# Designing a minibinder against a bacterial DUF2513 domain-containing protein

Target sequence: MKRDLDLVRKILLAIEAMVNGRVDCDIEIPGFTKDQIGYHVFLMGQAGLLKVVDITDLDSKSPQAAPIHLTWAGHEFLDASKDEGLWSKAKSKVIKPAGGVAFDVLLEWLKAEVKQRIGL

Starting binder: MSEEEYRRVKLSLNLLERVIKRLERLEYMRRHHGHDVDEEIDEVIDYIDYLFDNIEEMLARHHFPRLRRRLRRLARRLERVVERLMRHRRR

All structures and effects on binding here are computational predictions, not measurements.

## Contacts along helices 1 and 2

Problem 1. Is changing binder serine 12 to glutamine and arginine 22 to glutamate bad news for predicted binding?

Solution. Yes, predicted binding suffers, so the starting design remains the incumbent. Gln12 still hydrogen-bonds to target Asp24, but Glu22 loses the salt bridge to target Asp54. The charge reversal is a plausible cause, though it is not tested alone.

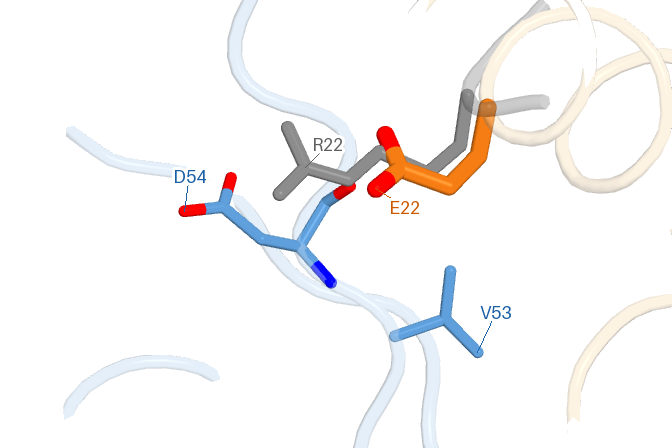
Arginine 22 to glutamate near target Val53 and Asp54, with the old side chain gray, the new orange and target residues blue. Only one of the repeated predictions is pictured each time, with dashes for its possible hydrogen bonds; a bond that most other predictions lack is treated as absent in the text.

Problem 2. Does changing arginine 8 to lysine, leucine 15 to phenylalanine and arginine 18 to glutamine improve predicted binding?

Solution. No, it is predicted to be far worse. In the incumbent, Arg8 and Arg18 pair with target Asp24 and Asp26, while Leu15 rests against target Val23 to Cys25. The variant cannot be placed reliably, so its contacts are unknown.

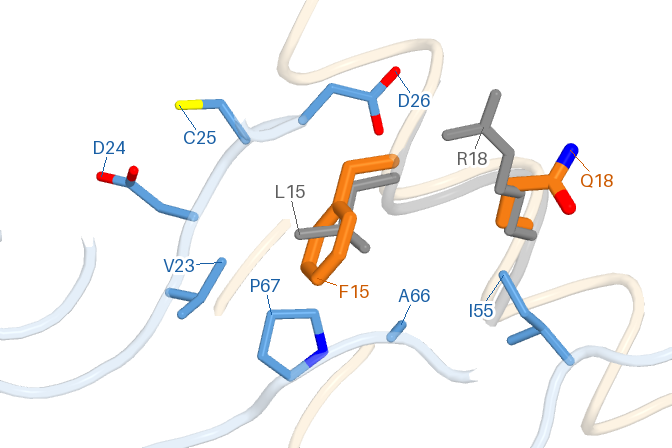
Leucine 15 to phenylalanine and arginine 18 to glutamine near target Val23 to Asp26.

Problem 3. With leucine 15 to isoleucine and tyrosine 50 to glutamate, should we expect less or more avid binding?

Solution. Much less avid binding is expected, with no dependable docking. The incumbent's Tyr50 hydrogen-bonds to the backbone of target Arg22 and lies against target Asp24, which might repel a glutamate.

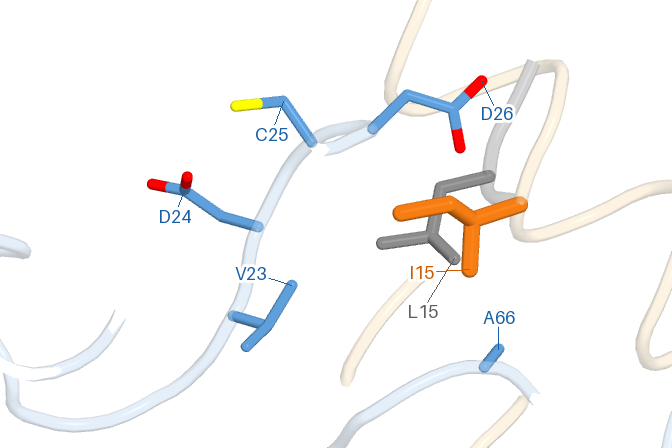
Leucine 15 to isoleucine near target Val23, Asp24 and Cys25.

Problem 4. Will leucine 11 to glutamine and glutamate 43 to glutamine strengthen modelled binding?

Solution. No, modelled binding is far weaker. Gln11 hydrogen-bonds to target Glu28 but gives up leucine's packing and the backbone hydrogen bond to target Asp26. At binder position 43, a salt bridge to target Lys51 becomes a hydrogen bond.

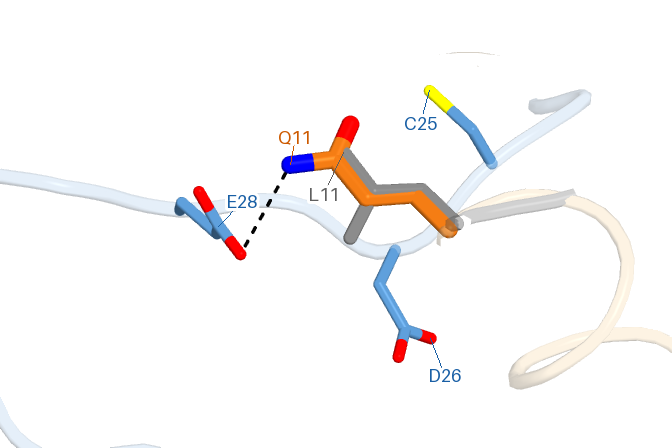
Leucine 11 to glutamine near target Asp26 and Glu28.

Problem 5. Assume we change leucine 11 to tryptophan and lysine 21 to asparagine. Is binding predicted to drop?

Solution. Yes, a steep drop is predicted. Trp11 still lies against target Asp26 and Glu28, but the backbone hydrogen bond disappears, perhaps because the bulky ring holds the chains apart. Asn21 loses a faint contact with target Asp57.

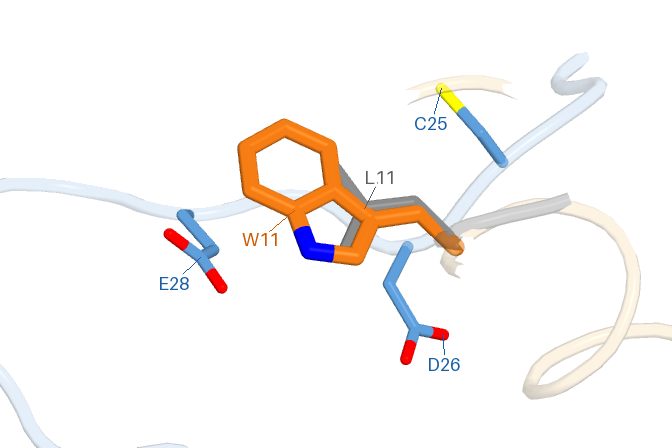
Leucine 11 to tryptophan near target Asp26 and Glu28.

Problem 6. Is serine 12 to glycine with tyrosine 47 to lysine expected to gain or lose affinity?

Solution. A large loss is expected, and the binder's placement becomes uncertain. The substitutions remove the serine hydroxyl, beside target Asp24, and the tyrosine that bonds to the backbone of target Val23 and Pro67. Glycine may also loosen helix 1.

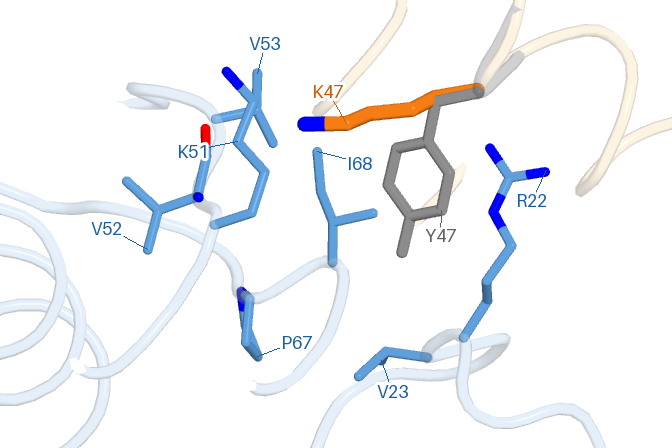
Tyrosine 47 to lysine, overlaid on the incumbent's pose, near target Val23, Pro67 and Ile68.

Problem 7. Do leucine 15 to isoleucine, tyrosine 47 to arginine and tyrosine 50 to phenylalanine spell trouble for predicted binding?

Solution. Yes, predicted binding suffers badly, and no trustworthy complex emerges. Both incumbent tyrosines hydrogen-bond to the target's backbone, so losing their hydroxyls may matter, as may the altered branching at binder position 15.

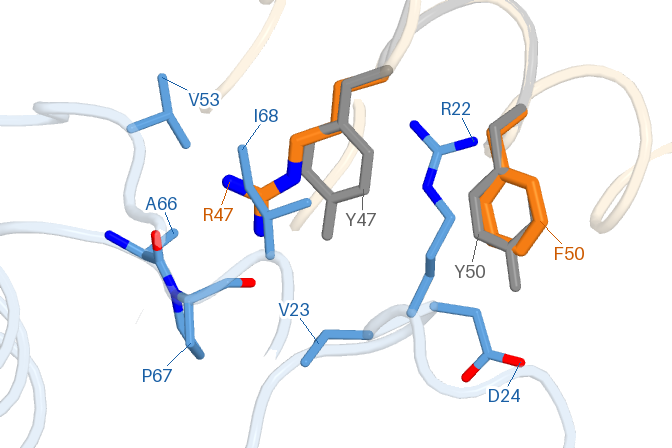
Tyrosine 47 to arginine and tyrosine 50 to phenylalanine, overlaid on the incumbent's pose, near target Arg22, Val23 and Pro67.

Problem 8. Do arginine 7 to lysine, leucine 11 to tyrosine and tyrosine 47 to lysine make computed binding better?

Solution. No, computed binding is much worse, with no settled pose. Lysine keeps the charge with which Arg7 pairs with target Glu28, so the less conservative replacements of Leu11 and Tyr47 seem likelier causes.

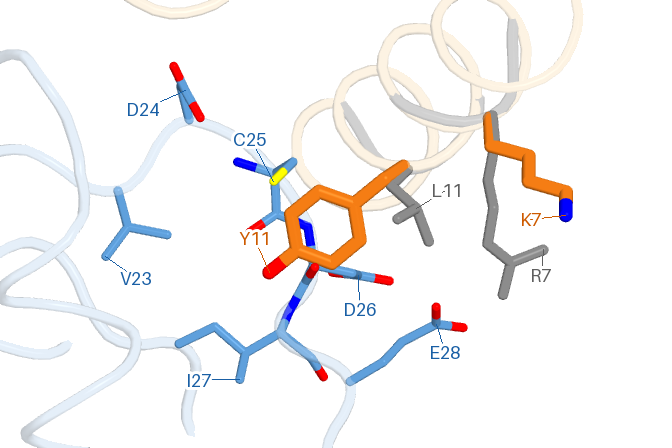
Leucine 11 to tyrosine and arginine 7 to lysine, overlaid on the incumbent's pose, near target Asp26 and Glu28.

Problem 9. With arginine 7 to lysine, aspartate 46 to tyrosine and tyrosine 47 to glutamate, is predicted binding less or more avid?

Solution. It is predicted to be far less avid. The new contacts cannot be read reliably, but the variant lacks both the acid that pairs with target Arg22 and the ring that meets target Ile68.

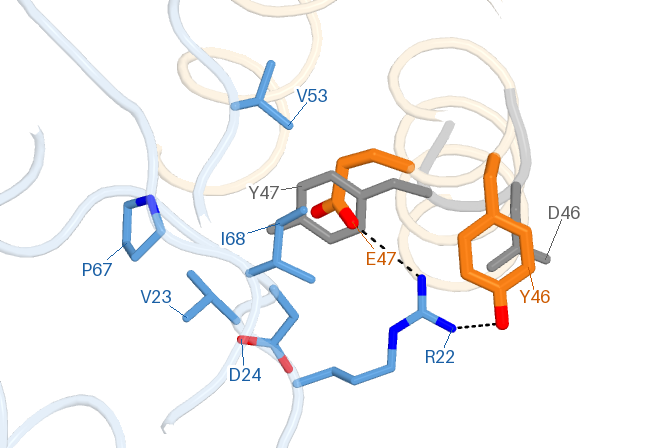
Tyrosine 47 to glutamate and aspartate 46 to tyrosine near target Arg22 and Ile68.

## Around target Asp24

Problem 10. Will leucine 11 to glutamate and leucine 51 to glutamine let the modelled binder engage more strongly?

Solution. No, far less strongly in the model. Glu11 replaces leucine's packing with a negative charge beside target Asp26, suggesting repulsion. Gln51 bonds to the backbone of target Val23, but binder Arg8, Ser12 and Leu15 lose contacts with target Asp24.

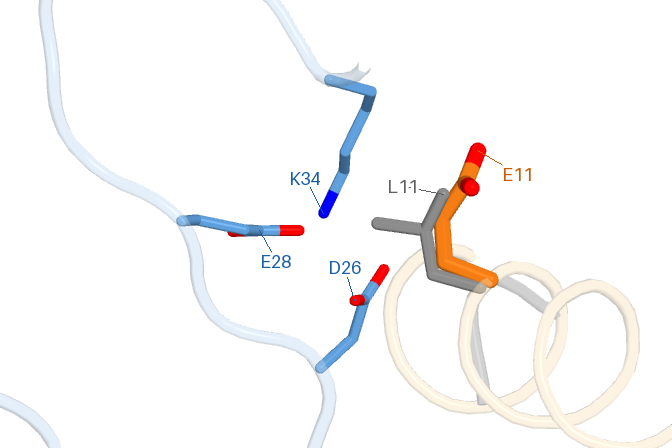
Leucine 11 to glutamate near target Asp26, Glu28 and Lys34, with the old binder overlaid on the new pose.

Problem 11. Suppose we change asparagine 54 to serine and glutamate 79 to arginine. Is binding predicted to drop?

Solution. No, it is predicted to rise, and both substitutions enter the incumbent. Binder Asn54 only grazes target Asp24, whereas Ser54 nestles against it and forms a hydrogen bond. Arg79, on helix 3, makes no lasting target contact, so serine's compact hydroxyl is the likelier explanation, although neither change is isolated.

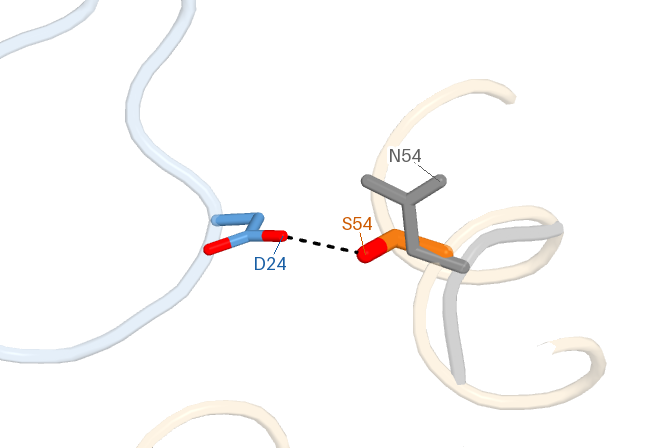
Asparagine 54 to serine near target Asp24.

## The target's loops and neighbouring strands

Problem 12. Are asparagine 14 to lysine, valine 19 to leucine and tyrosine 50 to histidine expected to raise or lower affinity?

Solution. Expected affinity falls sharply. Lys14 and Leu19 remain marginal contacts. His50 still engages target Arg22, but both it and binder Ser54 lose their hold on target Asp24, which may explain the fall.

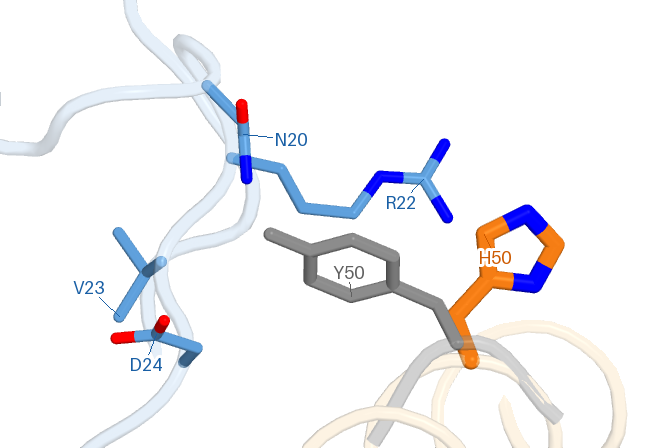
Tyrosine 50 to histidine near target Arg22 and Asp24.

Problem 13. Are lysine 21 to alanine, arginine 22 to methionine and tyrosine 50 to asparagine bad news for predicted binding?

Solution. Yes, predicted binding suffers greatly, leaving no credible arrangement. Methionine cannot reproduce arginine's salt bridge to target Asp54, and asparagine lacks the ring that covers target Arg22 and Asp24.

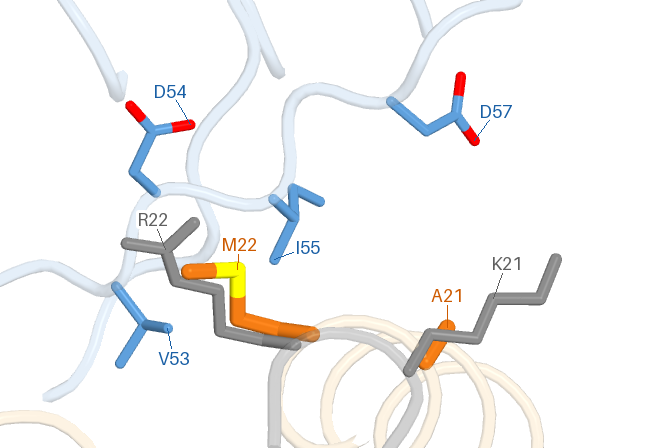
Arginine 22 to methionine and lysine 21 to alanine near target Asp54 and Asp57.

Problem 14. Do arginine 8 to leucine, arginine 18 to lysine and leucine 51 to histidine improve computed binding?

Solution. No, computed binding is far worse and the docking is uncertain. Leu8 cannot form a salt bridge with target Asp24, while Lys18 may not match arginine's reach to target Asp26 and Ile55.

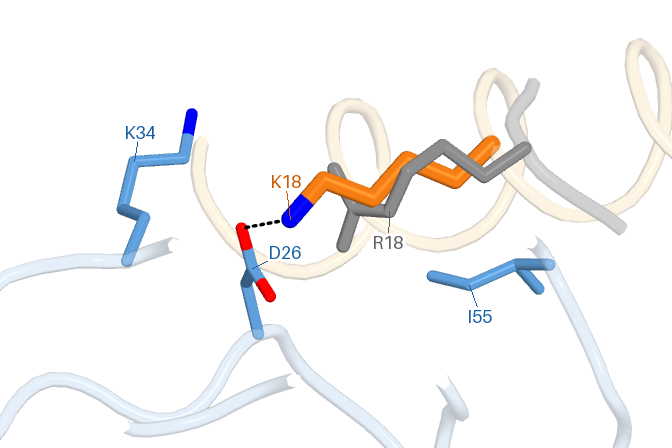
Arginine 18 to lysine near target Asp26, Lys34 and Ile55.

Problem 15. With valine 19 to phenylalanine and leucine 71 to tyrosine, is the design predicted to bind less or more avidly?

Solution. Much less avidly, by prediction. Phe19 gains packing against target Val53 and Ala66, but may crowd its neighbours: binder Tyr47 loses contacts with target Val53 and Pro67, and binder Arg22 trades its salt bridge to target Asp54 for a backbone hydrogen bond. Tyr71 has no stable target contact, though it could affect the fold.

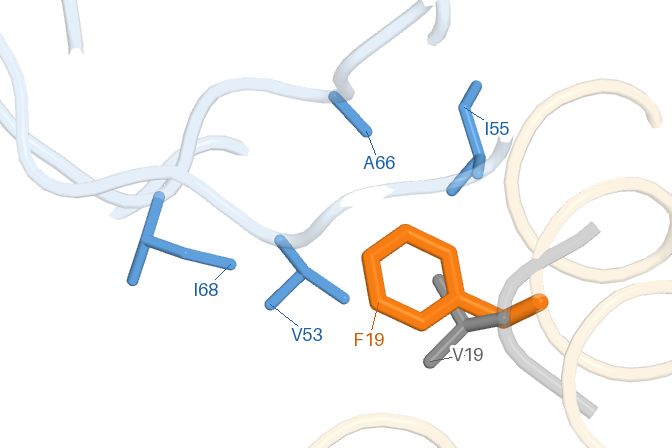
Valine 19 to phenylalanine near target Val53 and Ala66.

Problem 16. Will leucine 11 to isoleucine, tyrosine 50 to proline and serine 54 to asparagine strengthen modelled binding?

Solution. No, modelled binding weakens drastically, with no reliable complex to inspect. Proline removes the tyrosine ring and probably distorts helix 2, while Asn54 removes the serine that bonds to target Asp24.

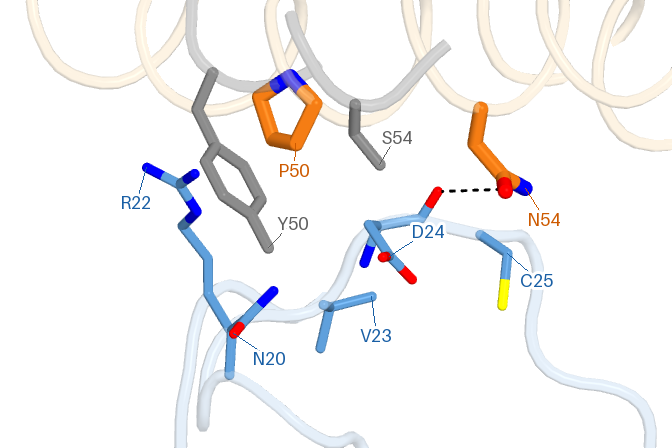
Tyrosine 50 to proline and serine 54 to asparagine near target Arg22 and Asp24.

Problem 17. Assume we change tyrosine 6 to arginine, arginine 22 to glutamine and tyrosine 47 to alanine. Is binding predicted to drop?

Solution. Yes, it is predicted to drop heavily. Ala47 loses tyrosine's hydrogen bonds and its packing against target Val53 and Ile68. Gln22 contacts target Asp54 without a salt bridge, and Arg6 has no steady target partner. Binder Tyr50 and Ser54 lose their bonds to target Arg22 and Asp24, suggesting a wider shift.

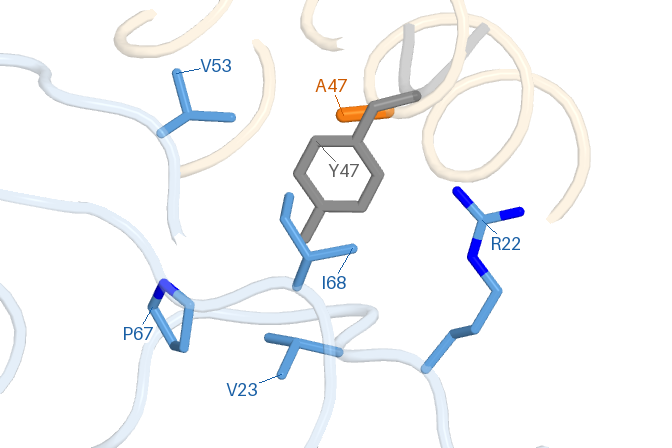
Tyrosine 47 to alanine near target Val53, Pro67 and Ile68.

Problem 18. Are glutamate 4 to alanine, aspartate 49 to asparagine and leucine 51 to isoleucine expected to raise or lower affinity?

Solution. Affinity is expected to rise, and all three substitutions are kept. Ile51 only brushes target Val23 and Asp24, where leucine presses against the latter. Meanwhile binder Leu15 and Tyr47 gain packing with target Val23, and Tyr50 bonds to target Asn20. Ala4 and Asn49 make no persistent target contact, but shedding negative charge may suit this acidic site. Individual contributions cannot be separated.

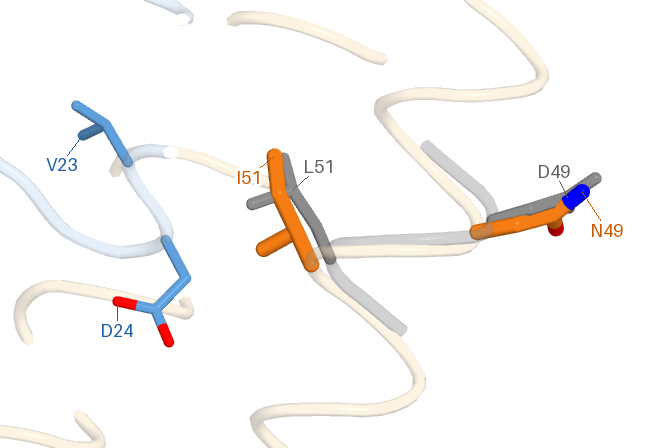
Leucine 51 to isoleucine and aspartate 49 to asparagine near target Val23 and Asp24.

## The whole interface

The best design carries the substitutions of trials 11 and 18: MSEAEYRRVKLSLNLLERVIKRLERLEYMRRHHGHDVDEEIDEVIDYINYIFDSIEEMLARHHFPRLRRRLRRLARRLRRVVERLMRHRRR

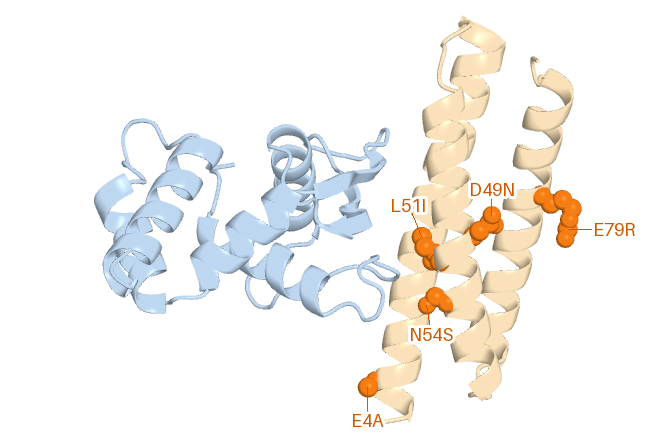
The final complex, with the target pale blue, the binder pale orange and side chains changed from the start as orange spheres.

On helix 1, the predictions favor arginines at 7, 8, 18 and 22, facing target Glu28, Asp24, Asp26 and Asp54 respectively. Between them, Leu11, Ser12 and Leu15 fit closely against the target loop, with Leu11 bonding backbone to backbone.

On helix 2, they favor tyrosines at 47 and 50, which combine ring packing with hydrogen bonds to the target's backbone. Acids at 43 and 46 meet target Lys51 and Arg22, and a small hydroxyl at 54 meets target Asp24.

Because every trial combines substitutions, these preferences are inferences. The predictions argue against placing acids opposite the target's aspartates, replacing Leu11 or either interface tyrosine, adding bulk at binder positions 15 and 19, and putting glycine or proline within the contact helices.